Substitutions in a minibinder against a bacterial pyrophosphokinase

The target is bacterial 2-amino-4-hydroxy-6-hydroxymethyldihydropteridine pyrophosphokinase.

Target sequence: MNKVYIAVGSNLGNREHYLHQALERLQGRAGIRLLQKSSVYETEPVGGPPQGKYLNAVWKIETSLRPKPLLELLLSVERGLGRKRGESNAPRTIDLDLLAYGDEIVEEDGLTIPHPRLAEREFVLRPLAEISPAWRHPGLHKTACQLLEQWLEHPSKS

Starting binder sequence: QFRFDRVRSERDARRVRRAARRFVREKGSPELRRALRALEAALRRGSRRFLRARVRFSEVEEREDLEEFHPIQSGLFAIWRFLQ

The two are predicted to dock like this:
Amino acid sequence: MNKVYIAVGSNLGNREHYLHQALERLQGRAGIRLLQKSSVYETEPVGGPPQGKYLNAVWKIETSLRPKPLLELLLSVERGLGRKRGESNAPRTIDLDLLAYGDEIVEEDGLTIPHPRLAEREFVLRPLAEISPAWRHPGLHKTACQLLEQWLEHPSKS
Amino acid sequence: QFRFDRVRSERDARRVRRAARRFVREKGSPELRRALRALEAALRRGSRRFLRARVRFSEVEEREDLEEFHPIQSGLFAIWRFLQ
Repeated sequence: MNKVYIAVGSNLGNREHYLHQALERLQGRAGIRLLQKSSVYETEPVGGPPQGKYLNAVWKIETSLRPKPLLELLLSVERGLGRKRGESNAPRTIDLDLLAYGDEIVEEDGLTIPHPRLAEREFVLRPLAEISPAWRHPGLHKTACQLLEQWLEHPSKS
Repeated sequence: QFRFDRVRSERDARRVRRAARRFVREKGSPELRRALRALEAALRRGSRRFLRARVRFSEVEEREDLEEFHPIQSGLFAIWRFLQ
């Protein structure tokens, strides 16, 4: 079983409800176990039209699913919770991003692990550092807390 | 039920710290108690010191396999966020 980090976000509708429902649907699949979840953080939307604030969190799971089947599951959960394809940066009922999959580095069409923007996103780094401060990025060779420290030294970087 | 990760006051922070100290006294090793003291000392010493102490604490905790401490850890992190 592999330890995996999922970033989750919502800024449309009952945001806490969508986070809860996404987690329940993931836990309802065989071969997925929740190990830990971060606090829920409220953050400002980045760019785009005027829209409500995001709720963001990071979940640590254990899974037997390989990276691509896992990505397909995440996309399926998003669709089942009413995520509609639309314009870039539009508000969303739910976002589920695959942040890291054990210590693997994957670069394939439609699948990049660790997530390419992980180190640039405070709304990922804070919850990740909260639950897994010593997790080490396999490409950058820095811990989650080191990445957060770097971000805090240059807060306009996101 | 109280949520350790909802720190909005010094009183909430004291509640979290008391819970942390009780847990490590009852279930933790001497090494974990020392790591908790270092982490608490770092709460008001800036982000660099706190985050480094946080990593050290988690390394000890992971070796001791103390899943029950996870909510209290989130609380300690929330104290740091509240003090910012």

All structures and binding effects described here are computed predictions that would still need testing by experiment.

1. The first variant changes S to Q at position 47 and R to V at position 54, both in binder helix 3. The predicted effect is strongly negative. Q47 rests more fully against target L152, but V54, though still touching target P133, cannot make the arginine's hydrogen bond to the backbone of target E130. The binder shifts, separating its R52 from target E149 and its W80 from target L152. The starting sequence remains the working design.

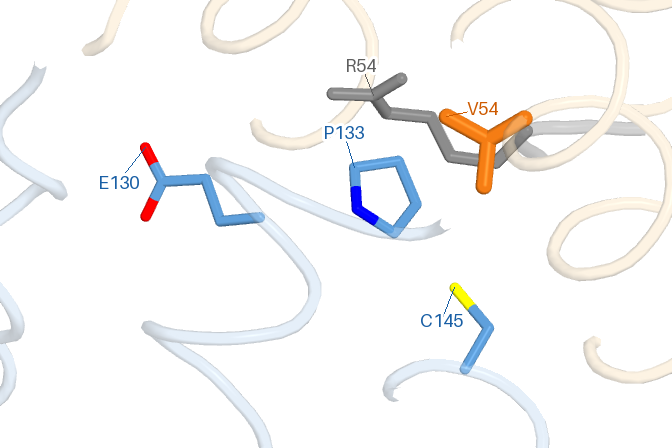
R to V at position 54 near target E130, P133 and C145, with the old side chain gray, the new one orange and target residues blue. Here and below, any dashes link polar atoms that lie close in one sampled model; the text counts only contacts that most of the models share.

2. With D to H at loop position 5 and L to Y at position 51 in helix 3, the variant is expected to be a much weaker binder. In the working design, D5 hydrogen-bonds to target S39, and L51 lies against target C145, L148 and E149. The variant has no reliable docked arrangement. Tyrosine may be too bulky for that helical surface, although either substitution could be responsible.

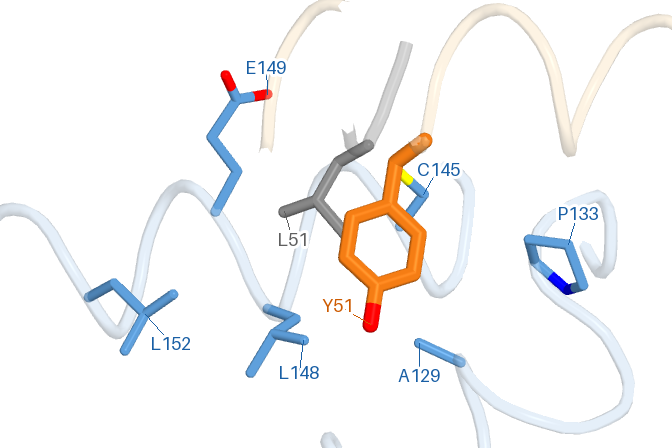
L to Y at position 51, with target C145, L148, E149 and L152.

3. Substituting E to F at position 59 in helix 3 and R to I at position 81 in helix 4 has a large negative predicted effect. E59 has no steady target contact, whereas R81 leans on target Y41. The variant cannot be placed with confidence. One possibility is that the shorter, branched isoleucine fails to reach the tyrosine.

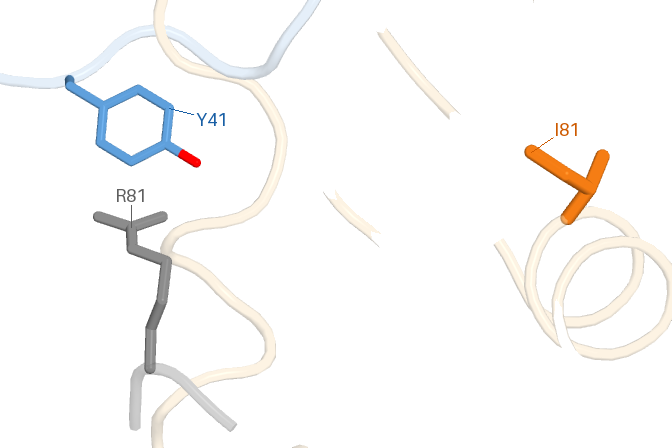
R to I at position 81 near target Y41, with the variant laid onto the earlier design's pose.

4. This variant carries R to D at position 3 and Q to E at position 84, both in binder loops. It is expected to be a stronger binder. Position 3 has no lasting contact either way, while E84 gains a salt bridge to target R126 that neutral glutamine cannot form. That charge pair is the likeliest source of the gain, which comes despite looser packing of binder S74 on target E130. Both substitutions enter the working design.

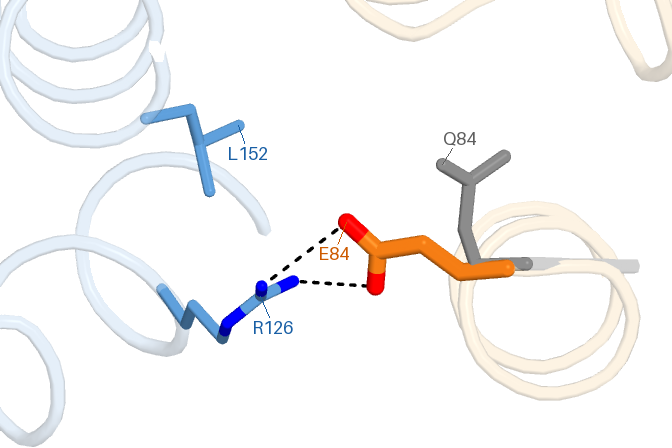
Q to E at position 84, with target R126 and L152.

5. E to Q at position 67 and S to Q at position 74, both in helix 4, give a negative predicted effect. Position 67 stays out of contact. Q74 keeps serine's hydrogen bond to target E130, packs against that residue and also bonds to the backbone of target K37. These added contacts do not explain the decline, and the variant is set aside.

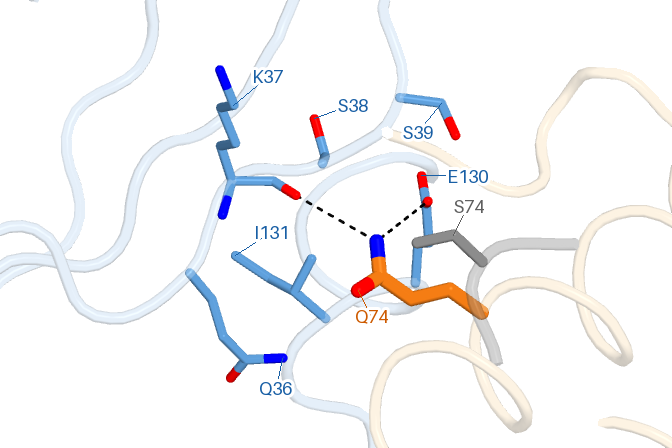
S to Q at position 74, with target Q36, K37, S39 and E130.

6. A much weaker binder is expected from L to M at position 51 and S to F at position 58, both in helix 3. No dependable pose emerges. Methionine is hydrophobic but may not reproduce leucine's fit against target C145, L148 and E149, and phenylalanine may crowd target P133, which the small serine already touches.

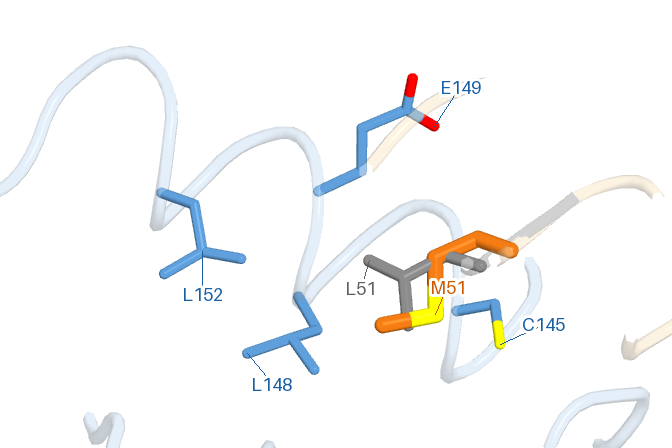
L to M at position 51, with target C145, L148, E149 and L152.

7. The next substitutions are R to N at position 52 in helix 3 and E to V at position 67 in helix 4. Predicted binding is essentially unchanged. N52 gives up the salt bridge to target E149, and position 67 again makes no steady contact. The bridge appears dispensable, perhaps because binder R48 also pairs with E149. The working design stays as it is.

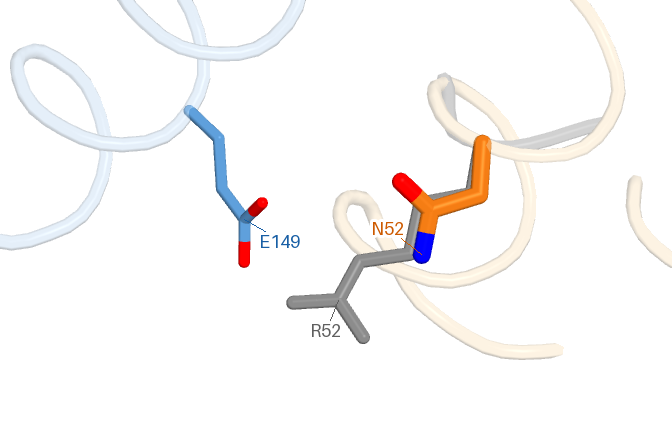
R to N at position 52, with target E149.

8. For S to G at position 58 in helix 3 and R to Q at position 81 in helix 4, the predicted effect is neutral. G58 only grazes target P133, while nearby binder V55 settles against target A134. Q81 retains the packing on target Y41 and hydrogen-bonds to both Y41 and target R126, so a positive charge seems unnecessary here. Neither substitution is carried forward.

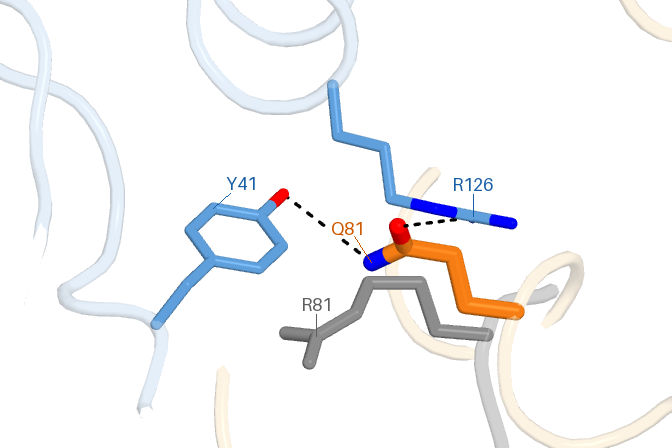
R to Q at position 81, with target Y41 and R126.

9. Changing R to E at position 54 and R to H at position 81 is expected to yield a far weaker binder. H81 packs against target Y41 and R126 and hydrogen-bonds to the latter. E54 touches target P133 and C145 but, like valine, loses the hydrogen bond to the E130 backbone. Position 54 is the more plausible cause, since a carboxylate cannot donate that bond and brings negative charge near an acidic target residue.

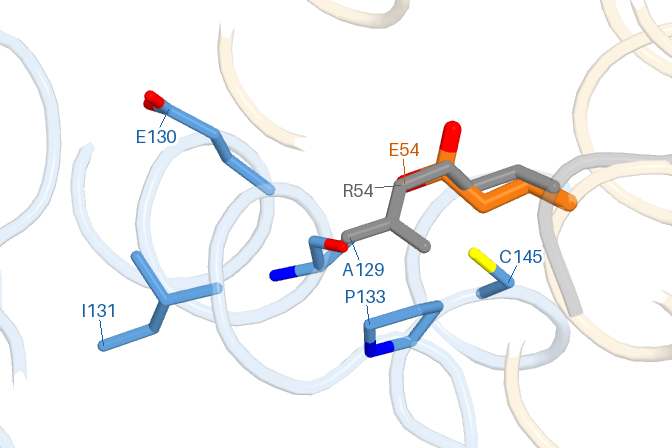
R to E at position 54, with target E130, P133 and C145.

10. R to Y at position 54 is combined with S to G at position 58. The predicted effect is positive. Y54 preserves the hydrogen bond to the target E130 backbone and packs against E130, P133 and C145, while G58 again only brushes P133. Binder V55 meets target A134, and binder Q73 gains hydrogen bonds to target Q36 and the E130 backbone. Tyrosine probably suits the site by offering both a hydrogen-bond donor and a broad ring, though glycine may contribute by making room. Both substitutions join the working design.

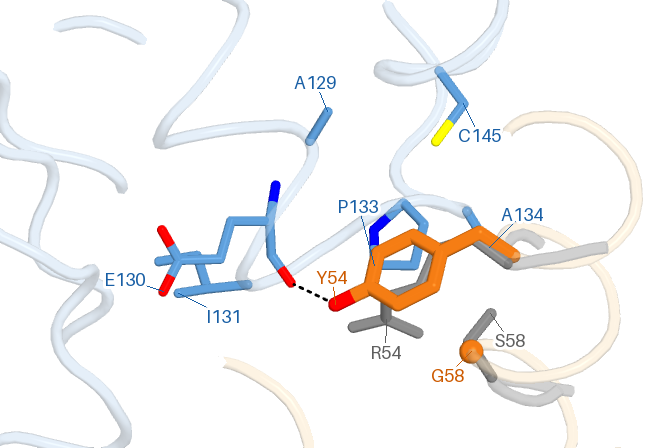
R to Y at position 54 and S to G at position 58, with target E130, P133, A134 and C145.

11. With L to V at position 51 and R to Y at position 52, the predicted effect is sharply negative. The binder has no convincing placement, so neither leucine's packing nor arginine's bridge to target E149 has an identifiable replacement. Because removing that bridge was tolerated in variant 7, suspicion falls on position 51. Smaller, larger and more flexible side chains there all accompany the loss of a reliable pose, although none is tested alone.

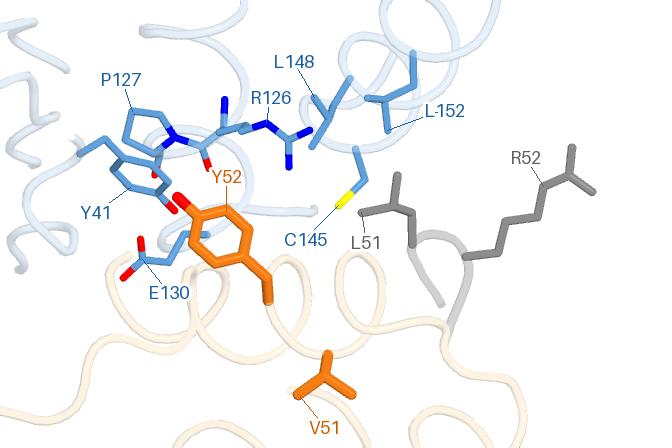
L to V at position 51 and R to Y at position 52 near target C145, L148 and L152, with the variant laid onto the earlier design's pose.

12. The variant with H to A at position 70 in helix 4 and E to Q at position 84 is expected to be a weaker binder. A70 still touches target Q36, but binder Q73 no longer hydrogen-bonds to it. Q84 loses the salt bridge to target R126. This is consistent with a benefit from the acid at position 84, though the change near Q36 may also cost something.

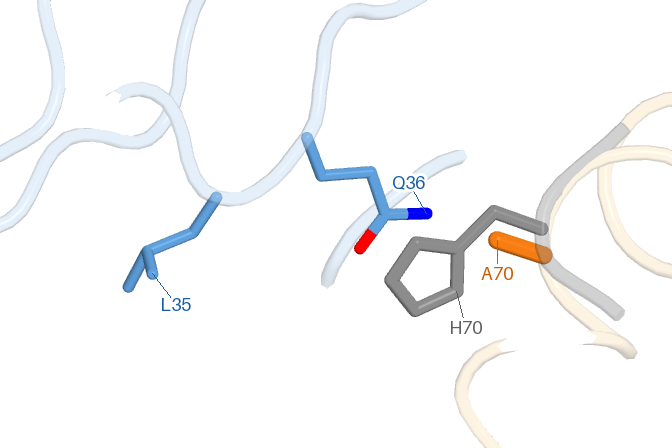
H to A at position 70, with target L35 and Q36.

13. D to T at position 5 and R to P at position 81 produce a large negative predicted effect. T5 removes a like charge close to target E130 and still touches target S39, but loses the hydrogen bond to it. P81 leaves target Y41, and neighboring binder W80 comes away from target L148 and L152, possibly because proline distorts the end of helix 4. The R52 bridge also breaks. A new salt bridge from binder R6 to target E16 does not compensate.

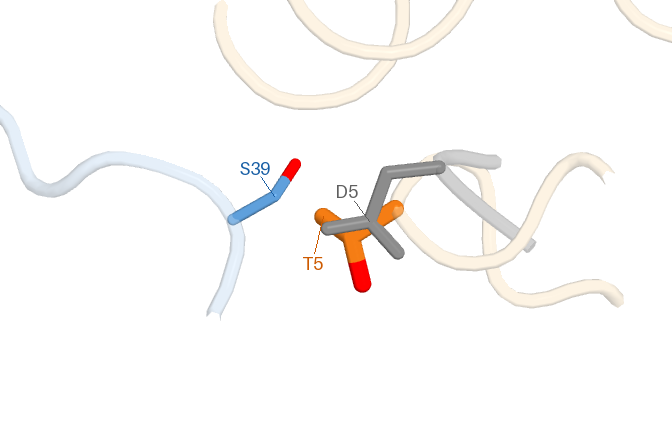
D to T at position 5, with target S39.

14. A weaker binder is expected when helix 4 carries H to Q at position 70 and Q to H at position 73. Q70 adds a hydrogen bond to target Q36. H73 keeps the bond to the target E130 backbone and touches target P133, but releases Q36. Glutamine at position 73 may be valuable because it links both parts of the target, although the contacts alone do not settle this.

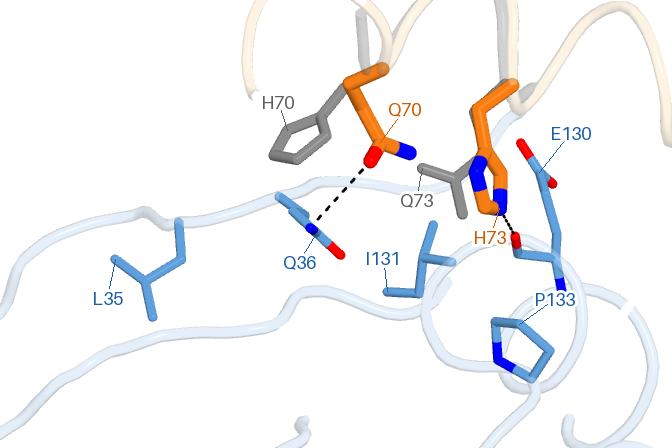
H to Q at position 70 and Q to H at position 73, with target Q36, E130 and P133.

15. For H to K at position 70 and S to W at position 74, the predicted effect is strongly negative. K70 stays against target Q36. W74 spreads across target Q36, E130 and I131 but lacks serine's hydrogen bond to E130, and binder Q73 loses its bonds to Q36 and the E130 backbone. The large ring probably disrupts this polar cluster. Together with variant 5, this suggests that position 74 favors a small side chain.

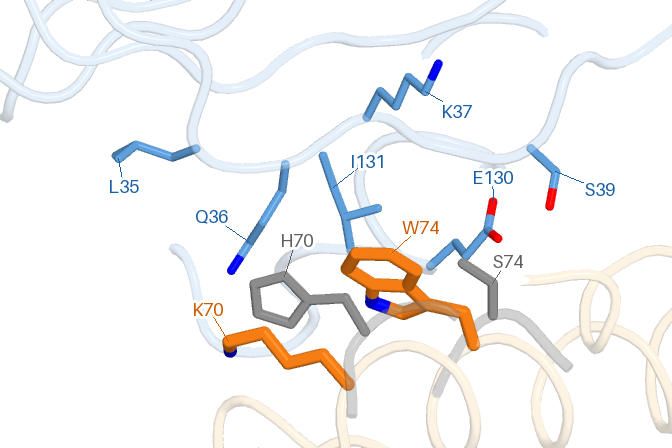
H to K at position 70 and S to W at position 74, with target Q36, E130 and I131.

The best design overall is variant 10, which carries R to D at position 3, R to Y at position 54, S to G at position 58 and Q to E at position 84. Its modelled interface is confident, and it is expected to be a much stronger binder than the starting design.

Final binder sequence: QFDFDRVRSERDARRVRRAARRFVREKGSPELRRALRALEAALRRGSRRFLRAYVRFGEVEEREDLEEFHPIQSGLFAIWRFLE

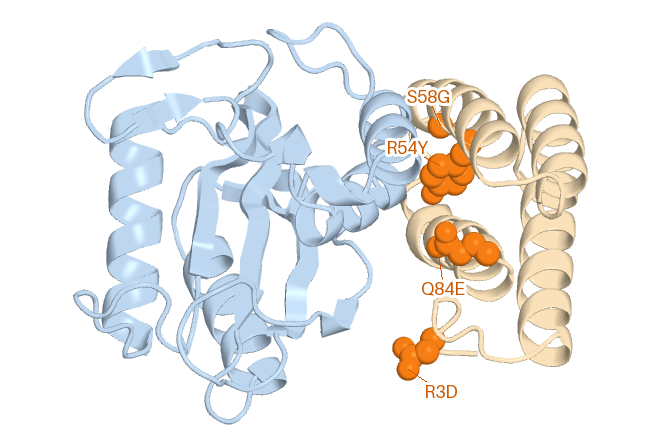
The final complex, with the target pale blue, the binder pale orange and side chains that differ from the start as orange spheres.

The predictions favor a binder that covers the target's helical surface with well-fitted hydrophobic side chains. Binder L51 lies against target C145, L148 and E149, V55 against P133, A134 and C145, F77 against A129 and E130, and W80 against L148 and L152. Of these binder positions only 51 is varied, and leucine remains preferred.

Around target E130, the predictions favor hydrogen-bond donors: tyrosine at binder position 54, glutamine at 73 and serine at 74. H70 accompanies Q73 at target Q36, and D5 bonds to target S39. Position 84 appears to need an acid facing target R126, while position 81 accepts arginine or glutamine against target Y41. Binder R48 pairs with target E149 and E153, with R52 apparently optional.

The substitutions to avoid, judged from paired changes, are replacements of L51 or H70, side chains at 54 that cannot donate a hydrogen bond, bulk at 58 or 74, and proline or isoleucine at 81. Additional contacts do not by themselves improve predicted binding.